The target is an Arm DNA-binding domain-containing protein from Alistipes.

Target sequence: MYSWKQDGISVKVVLDKRYLRNNGAYPIRIRVIYKRILKEFNTGIEATPLEWEKIKSSKAKAFLGIQQHIKERFEMIVQITERLSEKQEFSIAALKSLFYEVTCPSLKVDKGQ

Starting minibinder sequence: QSEEEREFRRLLRRAVRAARSGSRRGRREFRRLFRRLLRMAARHRSPQMLYRIYDTLDYLSQEGEPHVDRVFRAIRRLLRAALAAQ

Predicted starting complex, target first:
Amino acid sequence: MYSWKQDGISVKVVLDKRYLRNNGAYPIRIRVIYKRILKEFNTGIEATPLEWEKIKSSKAKAFLGIQQHIKERFEMIVQITERLSEKQEFSIAALKSLFYEVTCPSLKVDKGQ
Amino acid sequence: QSEEEREFRRLLRRAVRAARSGSRRGRREFRRLFRRLLRMAARHRSPQMLYRIYDTLDYLSQEGEPHVDRVFRAIRRLLRAALAAQ
């Protein structure tokens, strides 16, 4: 599906077969690899291998929203990665921190530790 | 931003505080608030609300709150349906 590489950083949309869900479905995740450290970010979408093939290539209306969601999340991670890399500040930890700042802004406002 | 959007954010913050409290009362409050949040998201048929609930739970699970698995499954089903409907 989507893939991006630059500066020794790899970002790729994958079907994660390590975590079988219900009915033969696996989570769709965004895999980031840097210096042999791996982090996978959830998309909230699951698919069987057959559905995964359709999500990768189908133009059916039922898959457009799913495809767009995966694309938006992939692009967000790449954008954060590029920004950190340009500043020579990239690490998996930094990416993870900024990802959750973007996706969970309500946690930022309330620091009720 | 609507009144309902402000209410949604307020409830989500309360649910996070409840989850992080570590008490029996906090866990009960957490479950109650997340059921209410799911009903709001279903009523509005909003992928955006579902994303925010999902990402919050995903973050909390990484902090060691594993008892939320059934909630995760419910959210994933609702999210898939909402994205398919646009």

All structures here are computed, and every change in binding is a model's prediction, not a measurement.

The first variant swaps the binder's aspartate 55 to asparagine and threonine 56 to valine, both in helix 3. Predicted binding is improved. Asn55 replaces a salt bridge to target Arg73 with a hydrogen bond and still rests on target Thr103. Val56 reaches target Leu107, a hydrophobic partner, where threonine only grazed target Cys104. Either swap could be responsible, and the variant becomes the template for further swaps.

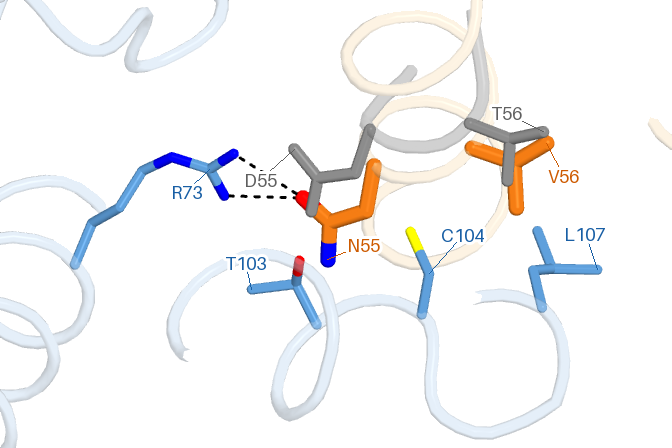
Aspartate 55 to asparagine and threonine 56 to valine, with old side chains gray, new ones orange, and target Arg73, Thr103, Cys104 and Leu107 blue. Dashes in these pictures mark polar contacts in a single prediction; some don't hold up in repeat predictions, and the text doesn't count them.

Swapping serine 21 to glutamate, tyrosine 54 to phenylalanine and glutamine 62 to aspartate gives a better predicted binder. Phe54 loses tyrosine's hydrogen bond to the backbone of target Gly44 but extends its contact to target Asn42 and Arg73. Glutamine's hydrogen bond to target Lys39 gives way to salt bridges from Asp62 to that lysine and target Lys96. Glu21 makes no lasting contact, so the helix 3 swaps are the likelier causes. All three enter the template.

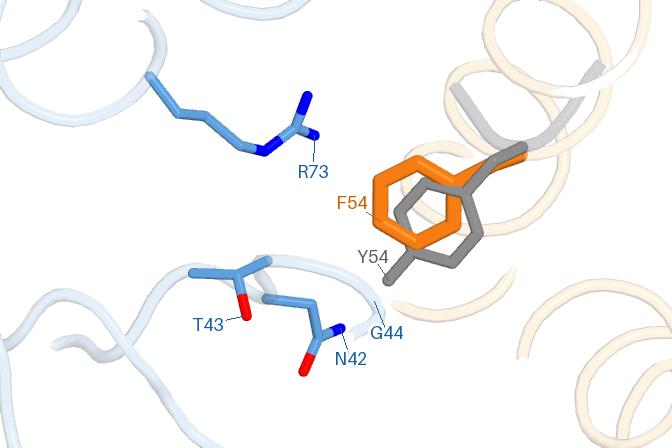
Tyrosine 54 to phenylalanine, beside target Asn42, Thr43, Gly44 and Arg73.

With valine 16 to alanine in helix 1 and phenylalanine 72 to leucine in helix 4, the design is predicted to bind better. Ala16 keeps valine's contact with target Leu107, Leu72 gives up a faint touch on target Asn42, and binder Tyr59 gains target Cys104. These small shifts do not clearly explain the gain. Both swaps are kept.

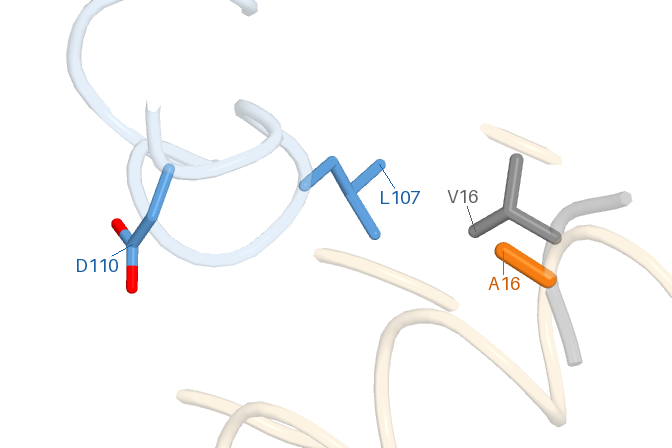
Valine 16 to alanine, near target Leu107 and Asp110.

Next come arginine 13 to threonine, aspartate 58 to glutamate and glutamine 86 to asparagine. Predicted binding is essentially unchanged. Thr13 only skims target Ser106 and Leu107, losing arginine's hydrogen bond to the Ser106 backbone. Glu58 keeps the hydrogen bond to target Asn42 but not the salt bridge to target Arg73, and terminal residue 86 loses only glancing contacts. The lost bonds may be dispensable or offset. The template stands.

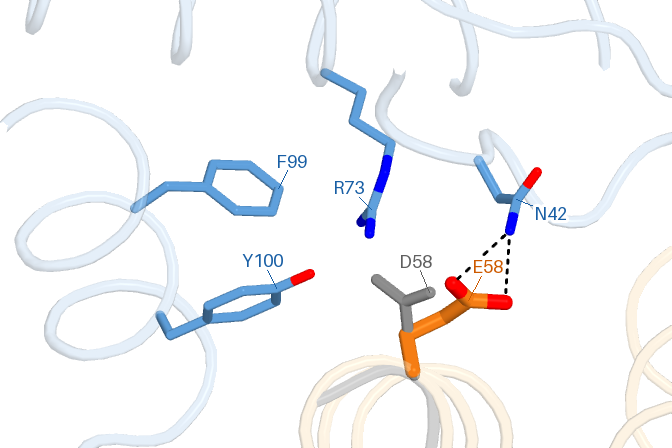
Aspartate 58 to glutamate, with target Asn42, Arg73, Phe99 and Tyr100.

Phenylalanine 54 to serine makes the design less likely to bind, by the model. The ring lay across target Asn42, Thr43 and Gly44, whereas serine scarcely reaches the glycine. Glycine leaves its backbone exposed, and a broad, flat side chain probably covers it best. The template keeps Phe54.

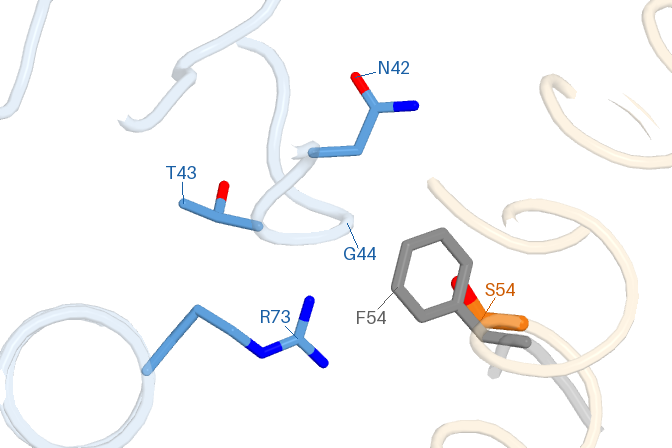
Phenylalanine 54 to serine, facing target Asn42, Thr43, Gly44 and Arg73.

A variant combining arginine 13 to tryptophan, asparagine 55 to glutamate and arginine 80 to asparagine is a poorer predicted binder. Trp13 retains only target Ser106. Glu55 forms a salt bridge with target Arg73 but loses target Thr103, including a backbone hydrogen bond. Asn80 abandons arginine's contacts with target Ile45, Glu46, Glu51 and Ile66. The binder also shifts on the target, so blame is hard to assign. None is kept.

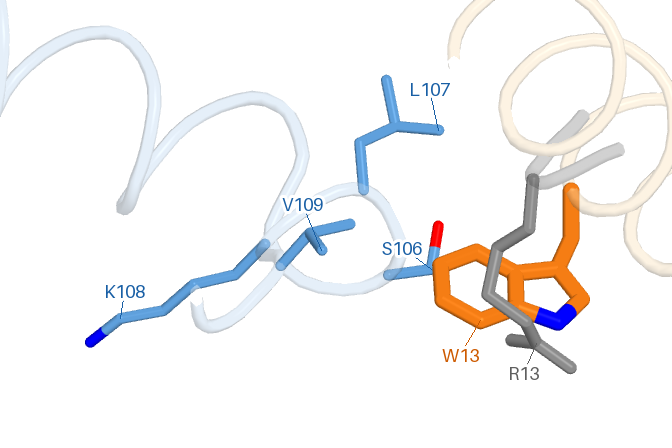
Arginine 13 to tryptophan, alongside target Ser106, Leu107, Lys108 and Val109.

Predicted binding is reduced by aspartate 58 to histidine together with alanine 84 to isoleucine. His58 meets target Phe41 and hydrogen-bonds to target Tyr100 and the Asn42 backbone, while Ile84 settles against target Ile66. Losing aspartate's salt bridge to target Arg73 is a doubtful explanation, since the Glu58 variant loses it too. Added contacts evidently need not help, and both swaps are dropped.

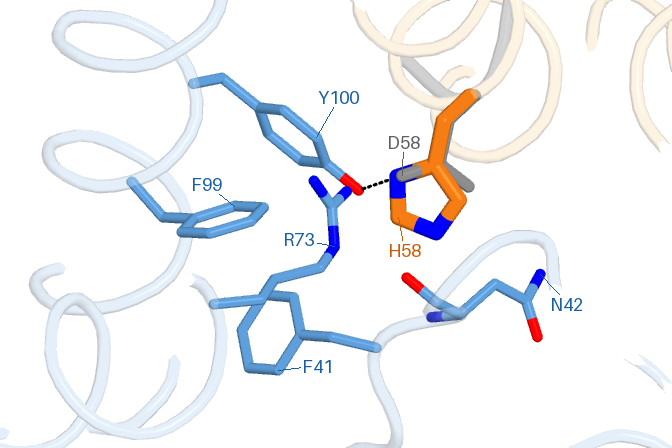
Aspartate 58 to histidine, among target Phe41, Asn42, Arg73 and Tyr100.

With tyrosine 59 to glutamate, leucine 79 to methionine and glutamine 86 to asparagine, the design is predicted to bind worse. Glu59 gains a salt bridge to target Lys108 but loses target Leu107, and its charge may suit the largely nonpolar patch around target Tyr100 and Cys104 poorly. Met79 leans on target Gly44, which leucine only brushed, and Asn86 again sits clear. The template is retained.

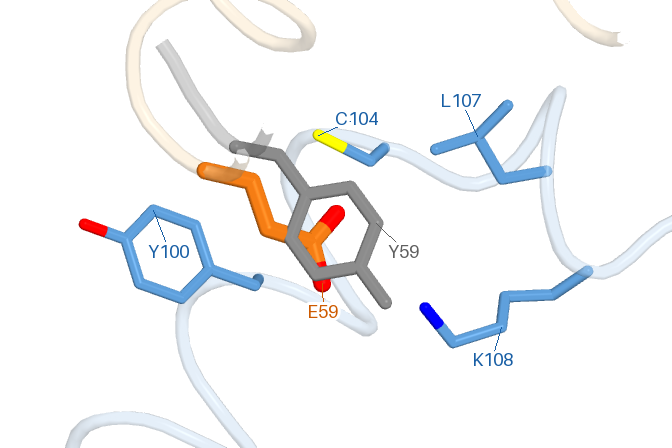
Tyrosine 59 to glutamate, with target Tyr100, Cys104, Leu107 and Lys108.

Swapping arginine 9 to glutamate and phenylalanine 54 to leucine reduces predicted binding. Glu9 has a looser hold on target Ser106 than arginine did. Leu54 touches target Thr43, Gly44 and Arg73 but misses Asn42. That fits a preference for a ring here, although the helix 1 swap may contribute. Neither is adopted.

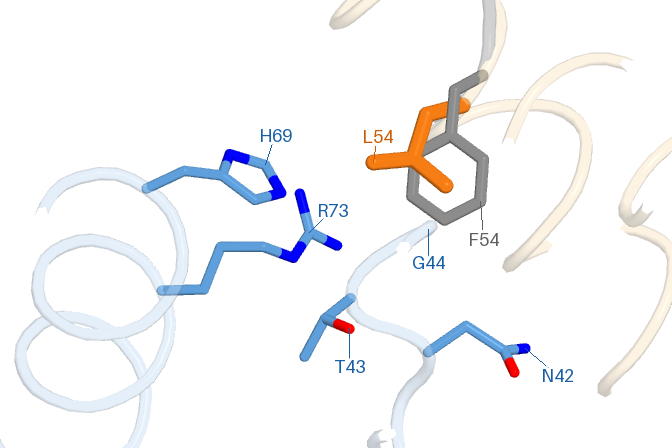
Phenylalanine 54 to leucine, near target Asn42, Thr43, Gly44, His69 and Arg73.

Tyrosine 51 to isoleucine, in helix 3, makes the design more likely to bind, by the model. Isoleucine keeps the contact with target His69 while giving up tyrosine's hydrogen bond to target Arg73. A compact hydrophobic side chain may simply fit better, though the contacts do not show why. Ile51 joins the template.

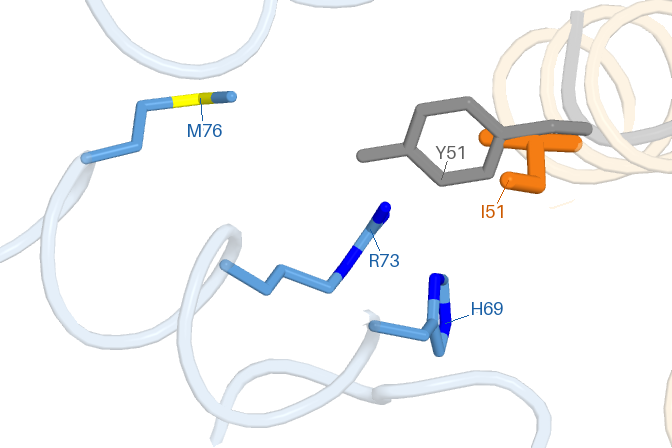
Tyrosine 51 to isoleucine, beside target His69, Arg73 and Met76.

Arginine 80 to tyrosine leaves predicted binding about the same. Arginine formed a salt bridge with target Glu51 and a hydrogen bond to the backbone of target Glu46. Tyrosine loses both, keeps target Ile66 and adds target Ile45, so hydrophobic contact appears to compensate. The template stays as it is.

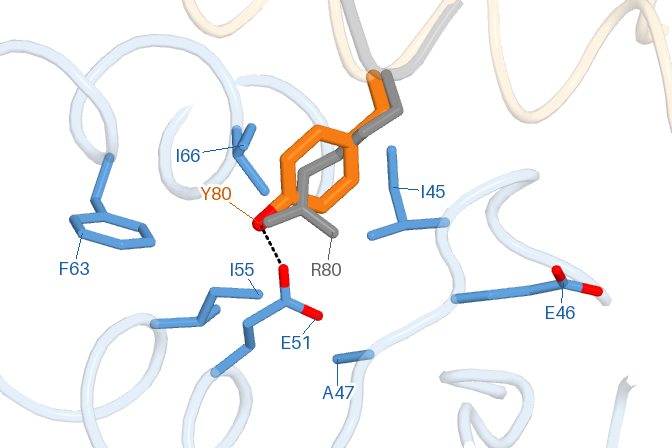
Arginine 80 to tyrosine, with target Ile45, Glu46, Glu51 and Ile66.

Aspartate 62 to valine with leucine 79 to aspartate gives a much poorer predicted binder. Val62 loses the salt bridges to target Lys39 and Lys96 and the contact with target Tyr100. The binder slides, and Asp79 leaves leucine's partner, target Ile45, to hydrogen-bond to the backbone of target Gly65 and Ile66. Removing a charge pairing and putting charge at a hydrophobic site could each do harm. Both swaps are discarded.

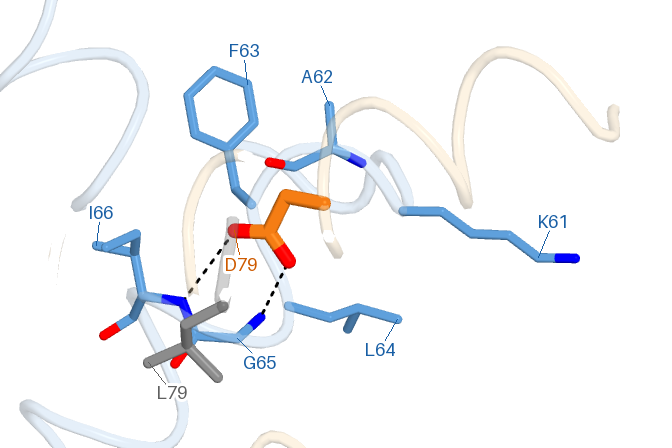
Leucine 79 to aspartate near target Ala62, Phe63, Gly65 and Ile66, with the old binder superimposed on the new pose.

Predicted binding is sharply reduced by arginine 80 to alanine with leucine 83 to alanine. Ala80 loses the bonds to target Glu46 and Glu51 and hardly reaches target Ile66. Ala83 retains Ile66 but loses target Gly65 and His69. Since tyrosine also forgoes arginine's bonds without penalty, lost bulk on helix 4 is the likelier cause. The template is unaltered.

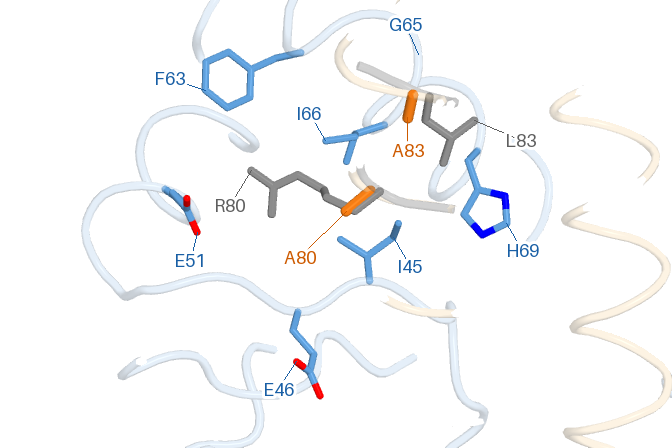
Arginine 80 and leucine 83 to alanine, opposite target Glu46, Glu51, Gly65, Ile66 and His69.

With asparagine 55 to tryptophan alone, the design is predicted to bind far worse. Tryptophan still touches target Thr103 but loses the hydrogen bonds to its backbone and to target Arg73. The site seems to need a small polar side chain, and Asn55 stays.

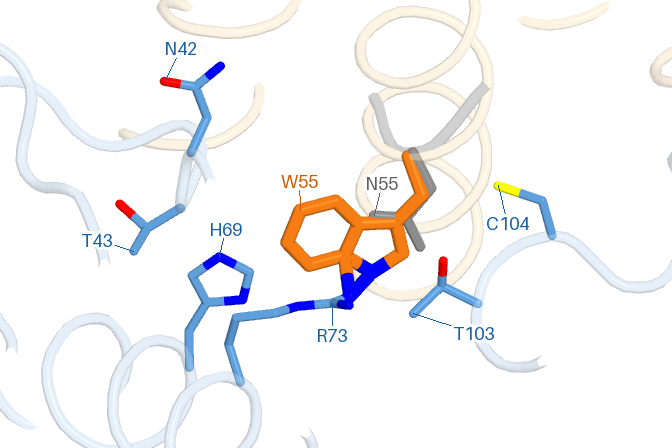
Asparagine 55 to tryptophan, with target Arg73, Thr103 and Cys104.

A variant with leucine 12 to phenylalanine, arginine 13 to histidine and aspartate 62 to lysine is less likely to bind, by the model. Phe12, like leucine, is peripheral, and His13 loses target Val109 and only grazes target Ser106. Lys62 makes no stable contact, plausibly repelled by target Lys39 and Lys96, which aspartate paired with. None is carried forward.

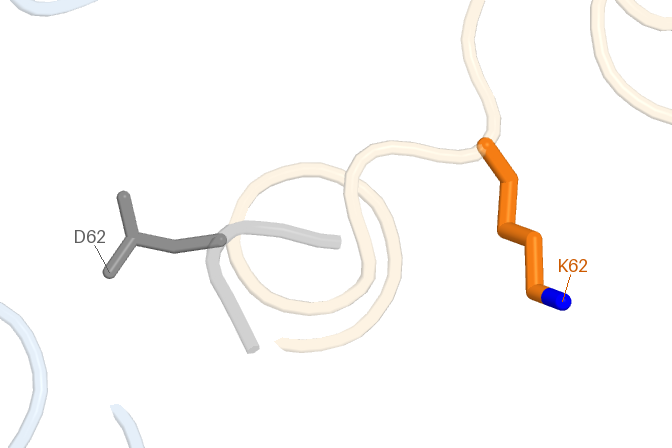
Aspartate 62 to lysine, with the old binder superimposed on the new pose and no target residue near enough to draw.

Asparagine 55 to histidine, tyrosine 59 to valine and leucine 83 to phenylalanine together greatly reduce predicted binding. Yet His55 preserves asparagine's hydrogen bonds and adds target Cys104, Val59 keeps tyrosine's partners, and Phe83 adds target Ile45 to leucine's. Binder Arg76 loses its salt bridge to target Glu46, but the contacts hardly account for so large a drop. The template remains.

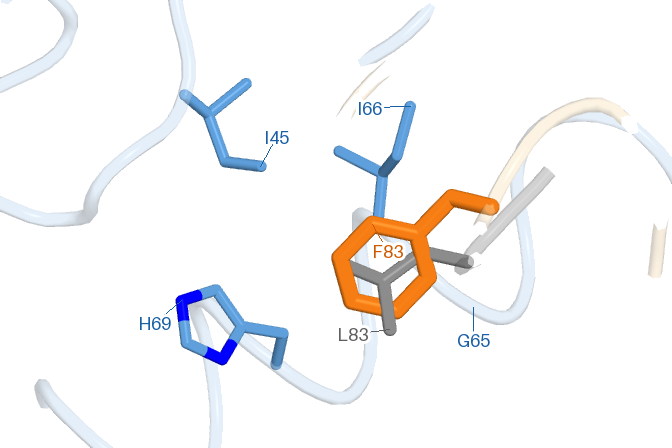
Leucine 83 to phenylalanine, against target Ile45, Gly65, Ile66 and His69.

Phenylalanine 54 to isoleucine with leucine 79 to asparagine yields a far poorer predicted binder. Ile54 holds only target Gly44, losing target Asn42, Thr43 and Arg73. Asn79 trades contact with target Ile45 for a hydrogen bond to the Gly44 backbone. Both swaps thin the nonpolar cover over this stretch, a likely cause, and neither is kept.

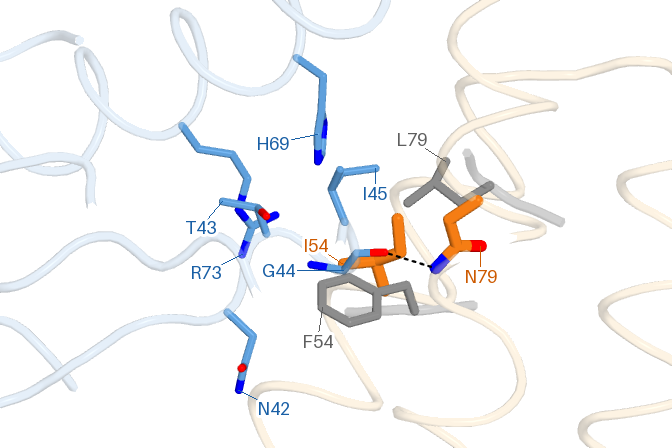
Phenylalanine 54 to isoleucine and leucine 79 to asparagine, along target Asn42, Thr43, Gly44 and Ile45.

Combining glutamate 63 to glutamine, glutamate 65 to isoleucine, valine 71 to serine and arginine 80 to tyrosine improves predicted binding. Tyr80 again exchanges arginine's polar bonds for a place against target Ile45 and Ile66. The other positions have no persistent target contact before or after. As Tyr80 alone made no difference, they may act indirectly, through the binder's fold or charge. All four are kept.

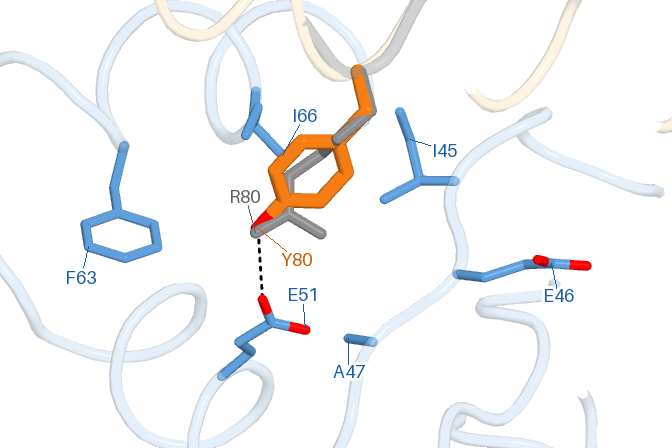
Arginine 80 to tyrosine, beside target Ile45, Glu46, Glu51 and Ile66.

This variant is the best overall, predicted to bind far better than the starting design and with a confidently modelled interface.

Final sequence: QSEEEREFRRLLRRAARAAREGSRRGRREFRRLFRRLLRMAARHRSPQMLIRIFNVLDYLSDQGIPHVDRSLRAIRRLLYAALAAQ

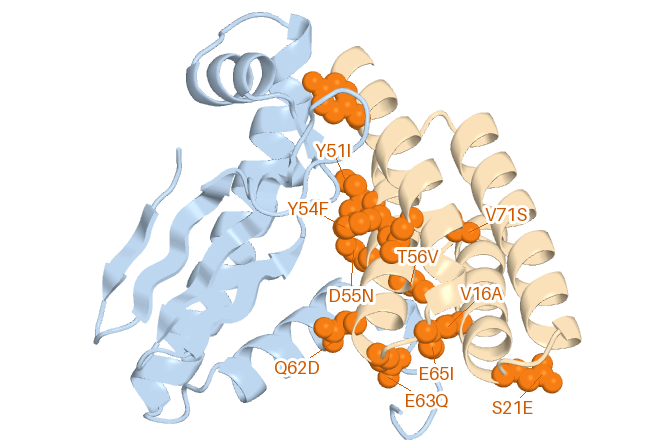
The final complex, with the target pale blue, the binder pale orange and side chains that differ from the start as orange spheres.

The predictions favor an interface centered on binder helix 3. The clearest preferences are phenylalanine at 54 over target Asn42 to Gly44, a small polar asparagine at 55 between target Arg73 and Thr103, and isoleucine over tyrosine at 51 against target His69. Combined swaps also suggest aspartate at 62 for target Lys39 and Lys96, an acidic residue at 58 for target Asn42, and valine at 56 and tyrosine at 59 on the patch around target Leu107.

On helix 4, they favor leucines at 79 and 83 and a large residue, arginine or tyrosine, at 80, covering target Ile45 and Ile66. Helix 1 supports the edge near target Ser106 and Leu107, where alanine suffices at 16. They argue against losing the ring at 54, adding bulk at 55, removing the negative charge at 62, placing polar residues at 79, or trimming 80 and 83 together. An extra salt bridge or hydrogen bond does not by itself improve predicted binding.